The target is a PqqD family protein from Myxococcia, and the sequence used may be just one domain of it. The site was a stretch of helical surface together with its neighboring loops and strands, and the binder was an antibody Fv.

Target sequence: MGTAMPEVSDRRVPRRKDTLTHEVTDTDEVVIYDSNGPQLLVLNDMAAGIWLMIDGKRTIDDITGEIVNHVEAECATVTRDVLAFLGQLEQRKLIAWQEAT

Starting heavy and light chains: VH: QVQLVQSGAEMKKPGSSVKVSCKASGGTFNNRYVDWVRQAPGQGLEWMGGINTKSGTTKYAEKFQGRLTITADRATNTAYMELSSLRFEDTAIYYCARGLKFFIKSWLMIYWGQGTLVTVSS VL: DIVMTQSPLSLPVTPGEPASISCRSNQSLVIGKGSSHLNWYLQRPGQSPQVLIYFVSTRFPGVPDRFSGSGSGTDFTLKISRVEAEDVGVYYCMQSAELPLTFGPGTKVDIK

Predicted complex (target, then binder):
């Protein structure tokens, strides 16, 4: 598994901001909108895949595992990129964390 | 928006061959898997084979090996299937389908053509 | 080849009520350490199939939230939380864990 992870598994659950929608373009990019407002981001490759796995149910560990199975990249690289990308989404307030039970 | 447009319906006799085309518009076949699936009248879906449009590598279901040829022309954004030695049980609607680039380790059928009816009768 | 089964094969529903479709494979659909390679399609009357859910639970963009998928290994479920008239059609599960790709026999959902 990823060497960037702490010894304890990462069980945080991201969820998308409720007002966001997205589309997949004819070149397989993911375009994110806020309601029917302006285009906020264009995602491709691994970033697009990560976004599609954010469902308010998957933990970070779950998302990392899913991505490793679908892209050509090393597990450590995937883990680092998932964490970095989720951090960027959080900074832009495009995701929040699901509250603990 | 990606659209897959297939060639028109065909009436064929047993023992002949059929070639069905599938052209992408609003998108591309490049660096994707393209699959062919058929559906006999009143029946379910049956995967026949597919092509990796980057490498040109084809895969066929065993029952079609030797009768089915799948090709793609990247310059025209068109995939083809050709099924030879047609039998009555080959009467079906034939669909092409394209996957997504960012899931390249997975075979997915995301965008589908409208289907091509091939009827085999004497 | 991986054999896929579905239950029920016919599912009459009342609009506004939930529906549940089971899909089972005769061998594990897990590849490596990840989740199962199980996908769901809807074929509305007279139309081509359309993808609803891939990789067990991931909805394709534009698919309503009332559709959800779950399961792992060999046992999978598609749920529709509140059936609408537009949900009529045949639902197929499909495994993409190994070639040949194989579909379940389909579940016909119809308004009773």
């Amino acid at each position: 598994m990823g060497t960037a992870m702490p010894e304890v598994s990462d069980r945080r659950v991201p969820r998308r901001k409720d007002t966001l929608t997205h589309e997949v373009t004819d070149t397989d990019e993911v375009v994110i909108y806020d309601s029917n407002g302006p285009q906020l981001l264009v995602l491709n490759d691994m970033a697009a895949g990560i976004w599609l796995m954010i469902d308010g149910k998957r933990t970070i560990d779950d998302i990392t595992g899913e991505i490793v199975n679908h892209v050509e990249a090393e597990c450590a690289t995937v883990t680092r990129d998932v964490l970095a990308f989720l951090g960027q989404l959080e900074q832009r307030k495009l995701i929040a964390w699901q509250e603990a039970t | 928006q990606v659209q897959l447009v297939q060639s028109g319906a065909e009436m064929k006799k047993p023992g002949s061959s059929v070639k069905v085309s599938c052209k992408a518009s609003g998108g591309t076949f490049n660096n994707r898997y393209v699959d062919w699936v058929r559906q006999a009248p009143g029946q379910g879906l049956e995967w026949m084979g597919g092509i990796n449009t980057k490498s040109g590598t084809t895969k066929y279901a065993e029952k079609f090996q030797g009768r089915l040829t799948i090709t793609a022309d990247r310059a025209t954004n068109t995939a083809y299937m050709e099924l030879s030695s047609l039998r009555f049980e080959d009467t079906a609607i034939y669909y092409c389908a394209r996957g997504l680039k960012f899931f390249i380790k997975s075979w997915l059928m995301i965008y589908w053509g409208q289907g091509t009816l091939v009827t085999v009768s004497s | 080849d991986i054999v896929m089964t579905q239950s029920p094969l016919s599912l009459p529903v009342t609009p506004g009520e939930p529906a549940s479709i089971s899909c089972r494979s005769n061998q594990s659909l897990v590849i490596g350490k990840g989740s199962s390679h199980l996908n769901w399609y809807l074929q509305r009357p007279g139309q081509s199939p359309q993808v609803l859910i891939y990789f067990v639970s991931t909805r394709f963009p534009g698919v309503p939230d009332r559709f959800s998928g779950s399961g792992s290994g060999t046992d999978f479920t598609l749920k529709i939380s509140r059936v609408e008239a537009e949900d009529v059609g045949v639902y197929y599960c499909m495994q993409s864990a190994e070639l040949p790709l194989t579909f379940g026999p389909g579940t016909k959902v119809d308004i009773k």

All structures and outcomes here were predicted by a model, and none has been checked by experiment. Numbering runs sequentially along each chain rather than following an antibody scheme. Binder residues are labelled heavy or light, and unlabelled residues belong to the target.

At the start, heavy R32 and heavy R98 formed salt bridges with target D28, while heavy F102 and heavy F103 in CDR-H3 lay against the helix carrying L52. The light chain reached from H22 to H70.

## Round 1: light F55T

The swap light F55T, in CDR-L2, ranked worse than the starting design. The phenylalanine had rested against target M53 and H70, and with threonine there the model could no longer place the antibody reliably. A short, polar side chain probably could not cover that surface as the ring had. The starting design remained the running best.

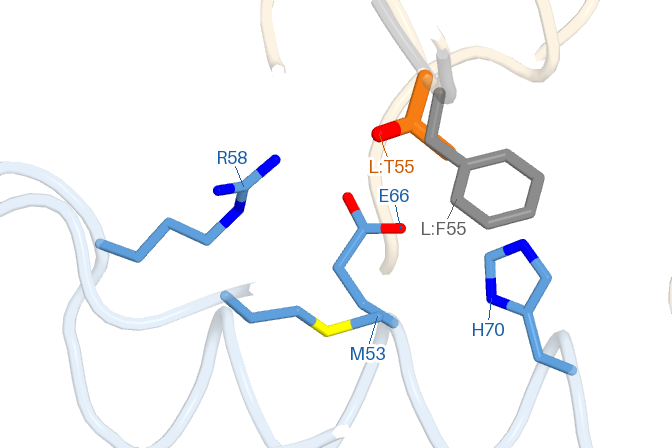
Light F55T near target M53, R58, E66 and H70, with the old side chain in gray, the new one in orange and target residues in blue. In every panel, a dashed line is a polar contact in that particular model; the description keeps to bonds found in a majority of the models.

## Round 2: heavy W107Y, light S57T

The calculation favored heavy W107Y with light S57T, and the pair became the running best. Heavy position 107, in CDR-H3, made no consistent target contact with either side chain. In CDR-L2, the serine had only grazed target R58, whereas the threonine hydrogen-bonded to both D55 and R58. Its extra methyl may have helped orient the hydroxyl.

Heavy F102 also shifted, leaving D28, A48 and L52 for M46, G49 and I67. The threonine offered the more visible explanation, but the swaps were not tested apart.

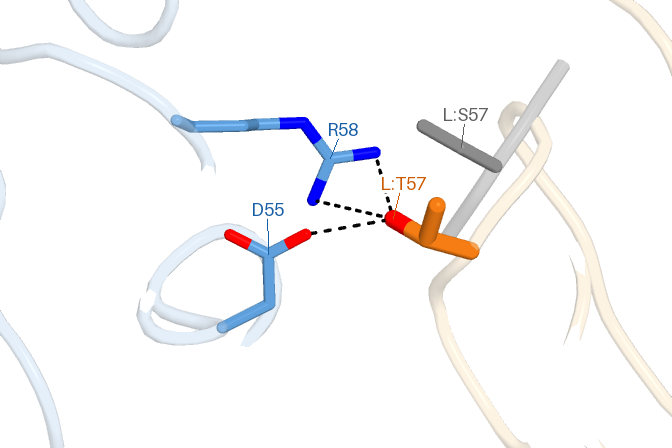
Light S57T beside target D55 and R58.

## Round 3: light G34H/T58N

Light G34H/T58N ranked better, and both swaps were carried forward. In CDR-L1, the glycine had skimmed the helix around target E66, and the histidine now lay against D62, G65 and E66. In CDR-L2, the asparagine kept the threonine's hydrogen bond to R58 and also reached the backbone of L52 and I54. An amide suits the end of a helix, where backbone groups often lack partners.

Elsewhere, heavy-chain contacts moved from H70 toward V71 and E72, including a salt bridge from heavy K54 to E72. Either swap, or both, could have supplied the gain.

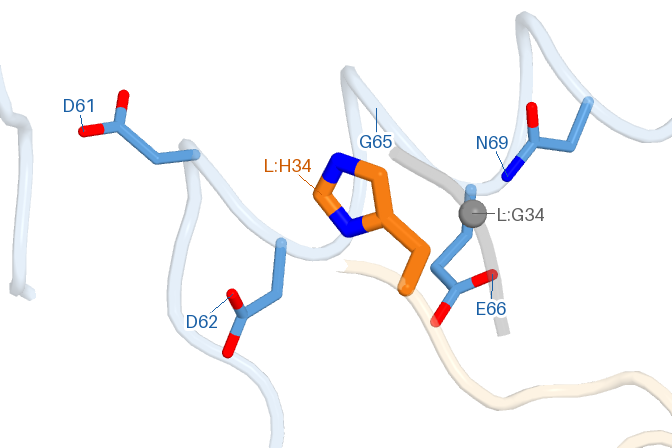
Light G34H with target D61, D62, G65, E66 and N69.

## Round 4: light T57E

On its own, light T57E was strongly disfavored and was dropped. The threonine had packed against target D55 and hydrogen-bonded to it. Glutamate found a salt bridge with K57, but it also put a negative charge next to D55, and the heavy chain's recent contacts with V71 and E72 disappeared. Repulsion and the lost hydrogen bond apparently outweighed the new ion pair.

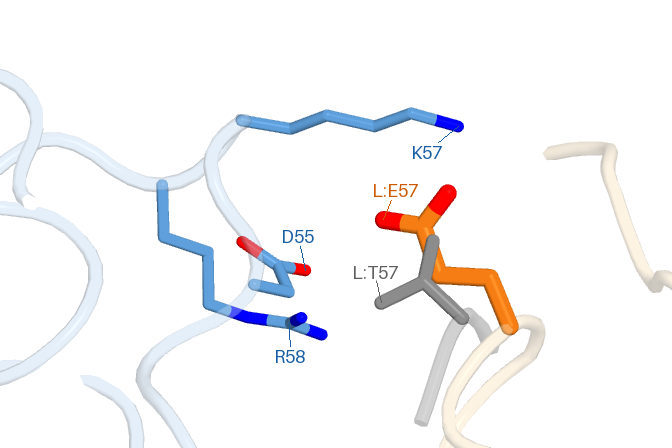
Light T57E among target D55, K57 and R58.

## Round 5: light I31K

With light I31K the design ranked better, giving a new running best. The CDR-L1 isoleucine had packed against target N69, which the lysine hardly touched, so the local contacts did not explain the improvement.

CDR-H3 rearranged, however: heavy S106 hydrogen-bonded to E66 and H70, and heavy F102 regained H70, while the recent contacts with V71 and E72 were given up. Lysine may simply have suited a partly exposed position near an acidic helix better than isoleucine did.

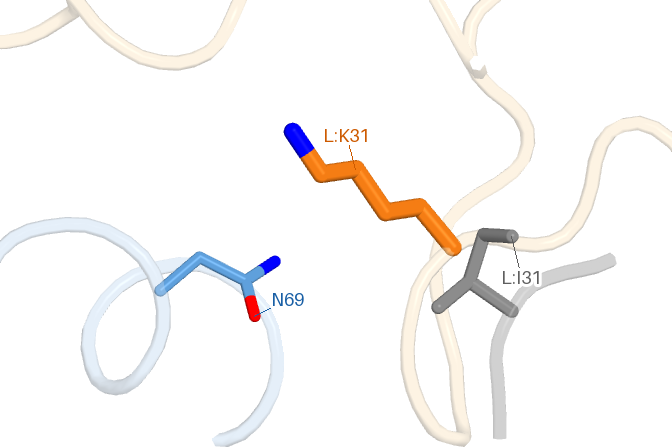
Light I31K next to target N69.

## Round 6: heavy G27H/K101H/F103Q

Heavy G27H/K101H/F103Q ranked far worse and was not kept. No dependable pose emerged, leaving only the old contacts to reason from. Heavy G27, in CDR-H1, had brushed target D26. Heavy K101 had held D28 through its backbone and formed a salt bridge with D45, while heavy F103 had covered G49, L52, M53 and H70.

Histidine is mostly uncharged, and glutamine is a poor cover for a hydrophobic patch. Either loss could have been costly, as could the added bulk at the glycine.

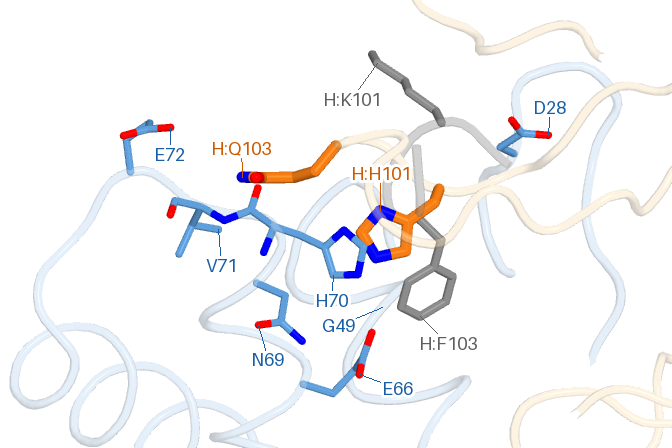
Heavy F103Q and K101H, with the variant laid onto the earlier design's pose, near target D28, G49, E66 and N69 through E72.

## Round 7: heavy R98K/S106N, light F60N

The combination of heavy R98K/S106N and light F60N was heavily disfavored, so the running best stood. The binding geometry became uncertain. Heavy R98 had paired with target D28 while hydrogen-bonding to the D26 backbone, a double role that is easier for arginine's guanidinium than for lysine. Heavy S106 had bonded to E66 and H70, and light F60, in CDR-L2, had rested on V24. All these positions had been engaged, so none could be singled out.

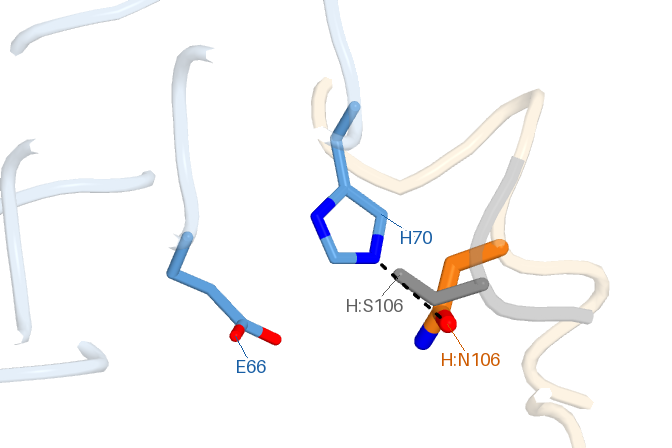
Heavy S106N with target E66 and H70.

## Round 8: heavy L100Y/F102Q, light T57S

Heavy L100Y/F102Q with light T57S also ranked far worse and was discarded. The model did not settle on a pose. Heavy L100 had packed against target D28, and heavy F102 had been nestled among D45, M46, G49, I67, H70 and V71. Putting an amide in that largely nonpolar setting was a plausible cause. Still, the tyrosine might have crowded D28, and the serine reversed a round 2 swap beside D55 and R58.

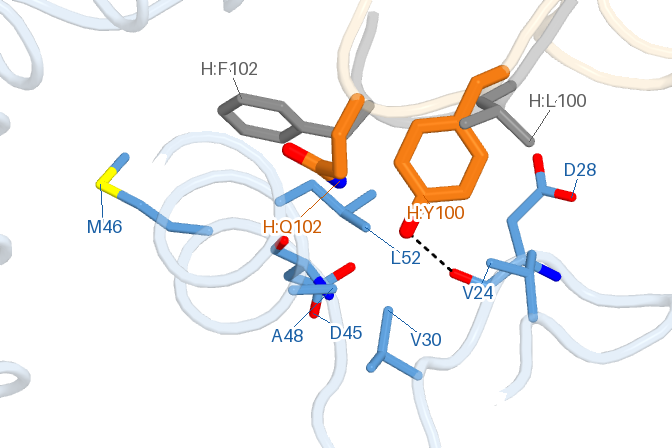
Heavy F102Q and L100Y with target V24, D28, V30, D45, M46, A48 and L52.

## Round 9: light H37F/F60W

Light H37F/F60W left the ranking about level, and the running best was unchanged. In CDR-L1, the histidine's hydrogen bond to target E66 gave way to phenylalanine packing on N69 and H70. The tryptophan sat on V24, as its predecessor had.

The heavy chain again traded contacts around E66 and H70 for others at V71 and E72. Gains and losses seem to have roughly cancelled.

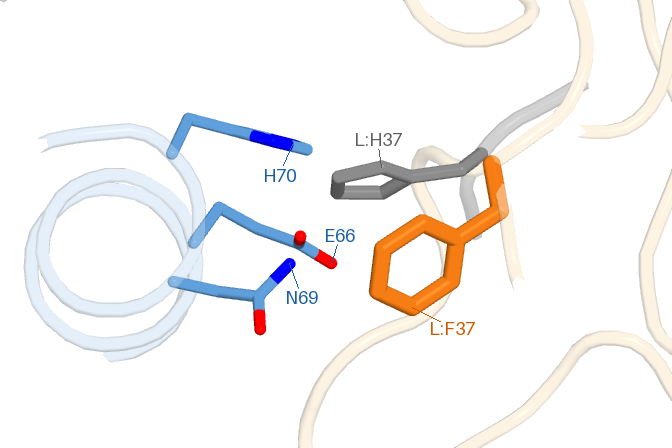
Light H37F near target E66, N69 and H70.

## Round 10: heavy I104N, light H37F

Pairing heavy I104N with light H37F ranked far worse, and the pair was rejected. No convincing complex was predicted. Heavy I104, in CDR-H3, had only just reached target H70, and light H37 had hydrogen-bonded to E66.

Light H37F had been tolerated in round 9, when the heavy chain picked up contacts that included heavy I104 on E72. Asparagine may have removed that fallback, though the old contacts alone did not account for so large a drop.

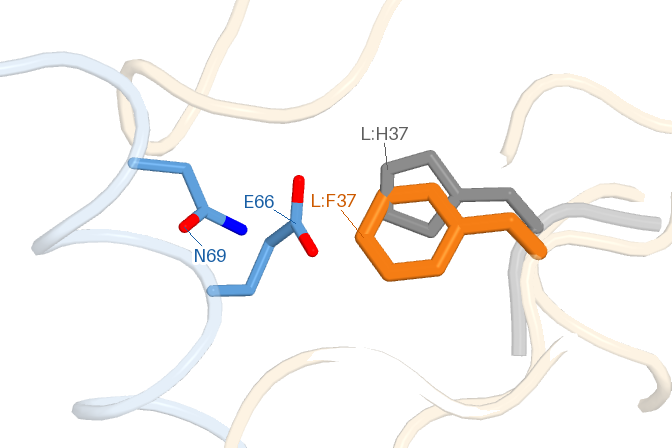
Light H37F, with the variant laid onto the earlier design's pose, beside target E66 and N69.

## Round 11: heavy L100H/F103M, light H34Y

The calculation strongly disfavored heavy L100H/F103M with light H34Y, and none was retained. The antibody's placement was again unreliable. Heavy L100 had leaned on target D28, and light H34 had lain along D61, D62 and G65, hydrogen-bonding to D62.

Methionine kept heavy position 103 hydrophobic but removed the flat ring over G49, L52, M53 and H70. Shape may therefore have mattered there, although the accompanying swaps left this open.

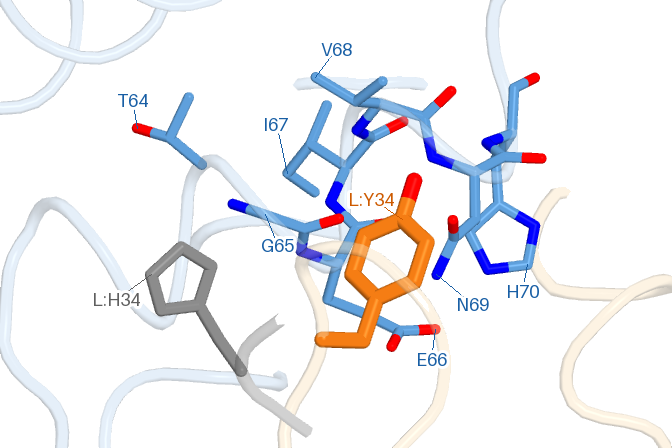
Light H34Y, with the variant laid onto the earlier design's pose, alongside target T64 through H70.

## Round 12: heavy I104N, light S35N/F60W

Heavy I104N together with light S35N/F60W was favored and became the running best. The contacts offered little explanation. Heavy N104 was as marginal at target H70 as the isoleucine had been. In CDR-L1, light N35 lost the serine's hydrogen bond to E66 and only brushed R58 and E66. Light W60 stayed on V24, perhaps covering it more fully.

Heavy I104N was evidently acceptable in this company, with light H37 intact, so its effect in round 10 seems to have depended on context.

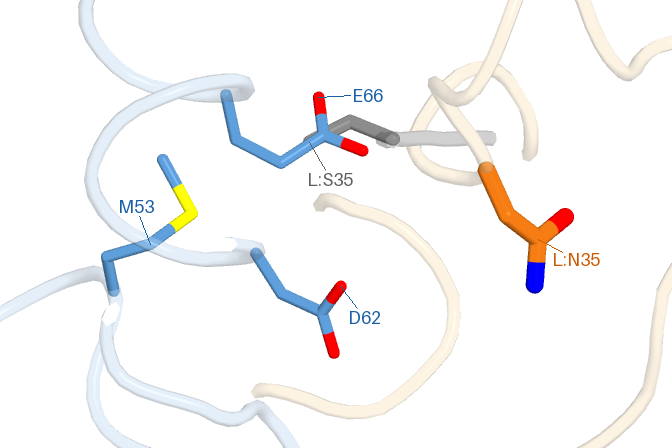
Light S35N with target M53, D62 and E66.

## Round 13: heavy R32H/S106E, light F55Y

Heavy R32H/S106E plus light F55Y ranked far below the running best and was set aside. The model produced no trustworthy pose. Heavy R32, in CDR-H1, had formed a salt bridge with target D28 that histidine was unlikely to maintain. Glutamate replaced the serine bonded to H70, probably bringing negative charge close to E66. Tyrosine added a hydroxyl to the ring packed on M53. Each was a possible liability, and none was isolated.

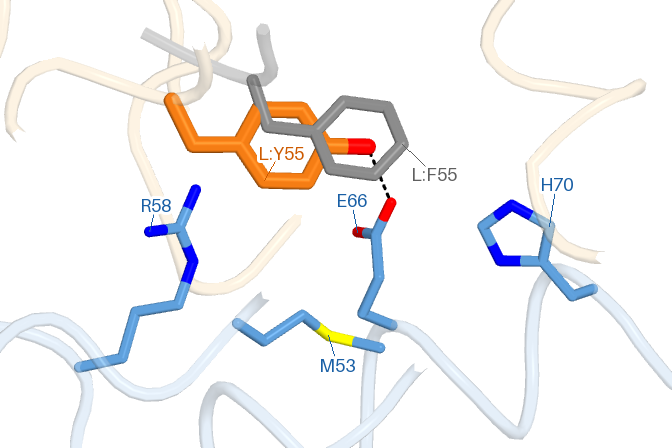
Light F55Y near target M53, R58, E66 and H70.

## Round 14: heavy F103Y, light T57L

Heavy F103Y and light T57L were sharply disfavored together, leaving the running best in place. Here too the pose was unresolved. Tyrosine would have carried a hydroxyl into the patch formed by target G49, L52, M53 and H70, possibly without room or a partner. Leucine could not reproduce the threonine's hydrogen bond to D55, which glutamate had also lost in round 4.

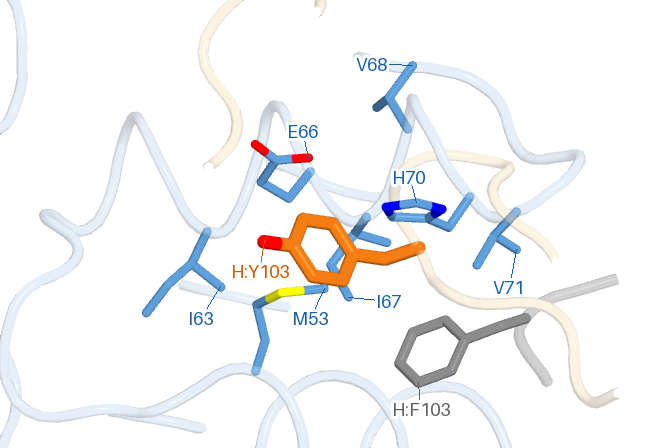
Heavy F103Y, with the variant laid onto the earlier design's pose, near target M53, I63, E66, I67, V68, H70 and V71.

## Round 15: heavy F102Y, light F55Q

Heavy F102Y with light F55Q ranked far worse and was not adopted. The tyrosine left target M46, I67 and V71, settling against D28, D45, A48, G49 and L52 and hydrogen-bonding to the D28 backbone. Its hydroxyl may have drawn the ring out of the more hydrophobic seat.

Light Q55 kept its backbone hydrogen bond to R58 but no longer packed on M53. Heavy S106 also lost its bond to H70, and light T57 its packing on D55. The new polar contact apparently did not repay these losses.

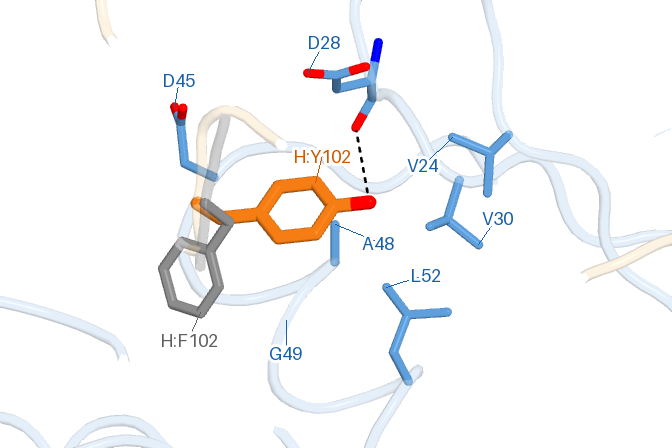
Heavy F102Y with target V24, D28, V30, D45, A48, G49 and L52.

## The overall best

The round 12 design was the best of the run and ranked far better than the start, with a confidently predicted interface. It carried heavy I104N/W107Y and light I31K/G34H/S35N/S57T/T58N/F60W.

Final heavy and light chains: VH: QVQLVQSGAEMKKPGSSVKVSCKASGGTFNNRYVDWVRQAPGQGLEWMGGINTKSGTTKYAEKFQGRLTITADRATNTAYMELSSLRFEDTAIYYCARGLKFFNKSYLMIYWGQGTLVTVSS VL: DIVMTQSPLSLPVTPGEPASISCRSNQSLVKGKHNSHLNWYLQRPGQSPQVLIYFVTNRWPGVPDRFSGSGSGTDFTLKISRVEAEDVGVYYCMQSAELPLTFGPGTKVDIK

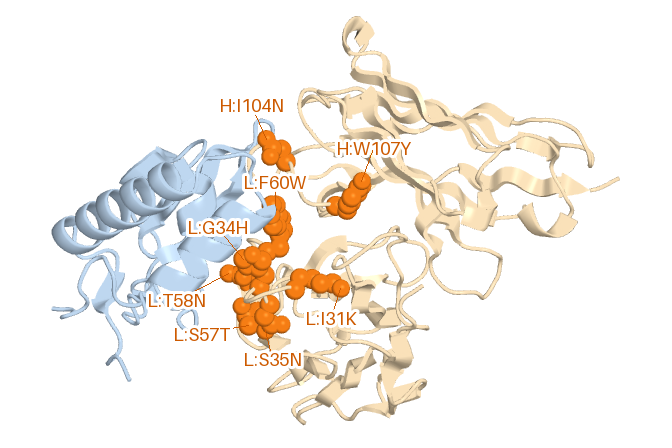
The whole final complex, with the target in pale blue, the binder in pale orange and side chains that differ from the start as orange spheres.

## What the target wants

The predictions favor phenylalanines over the target's helical surface: heavy F102 at M46, G49 and I67, heavy F103 at G49, L52, M53 and H70, and light F55 at M53. Every variant replacing one of them ranked lower, even with tyrosine, though only light F55T was tested alone. Around D28 and D45, the favored designs kept positive charge from heavy R32, R98 and K101, with heavy L100 packed alongside.

The target segment from L52 to R58 appears to want compact, neutral hydrogen-bonding groups, namely light T57 for D55 and light N58 for R58 and the nearby backbone. At the edges, the calculation favors designs with light H34 against G65, a small hydroxyl at heavy S106 for H70, an aromatic at light position 60 over V24, and lysine over isoleucine at light position 31.

The predictions argue against negative charge beside target D55, polar groups in place of the central phenylalanines, and weakening the arginines at D28. They also caution against assuming that a swap tolerated in one combination will be tolerated in another.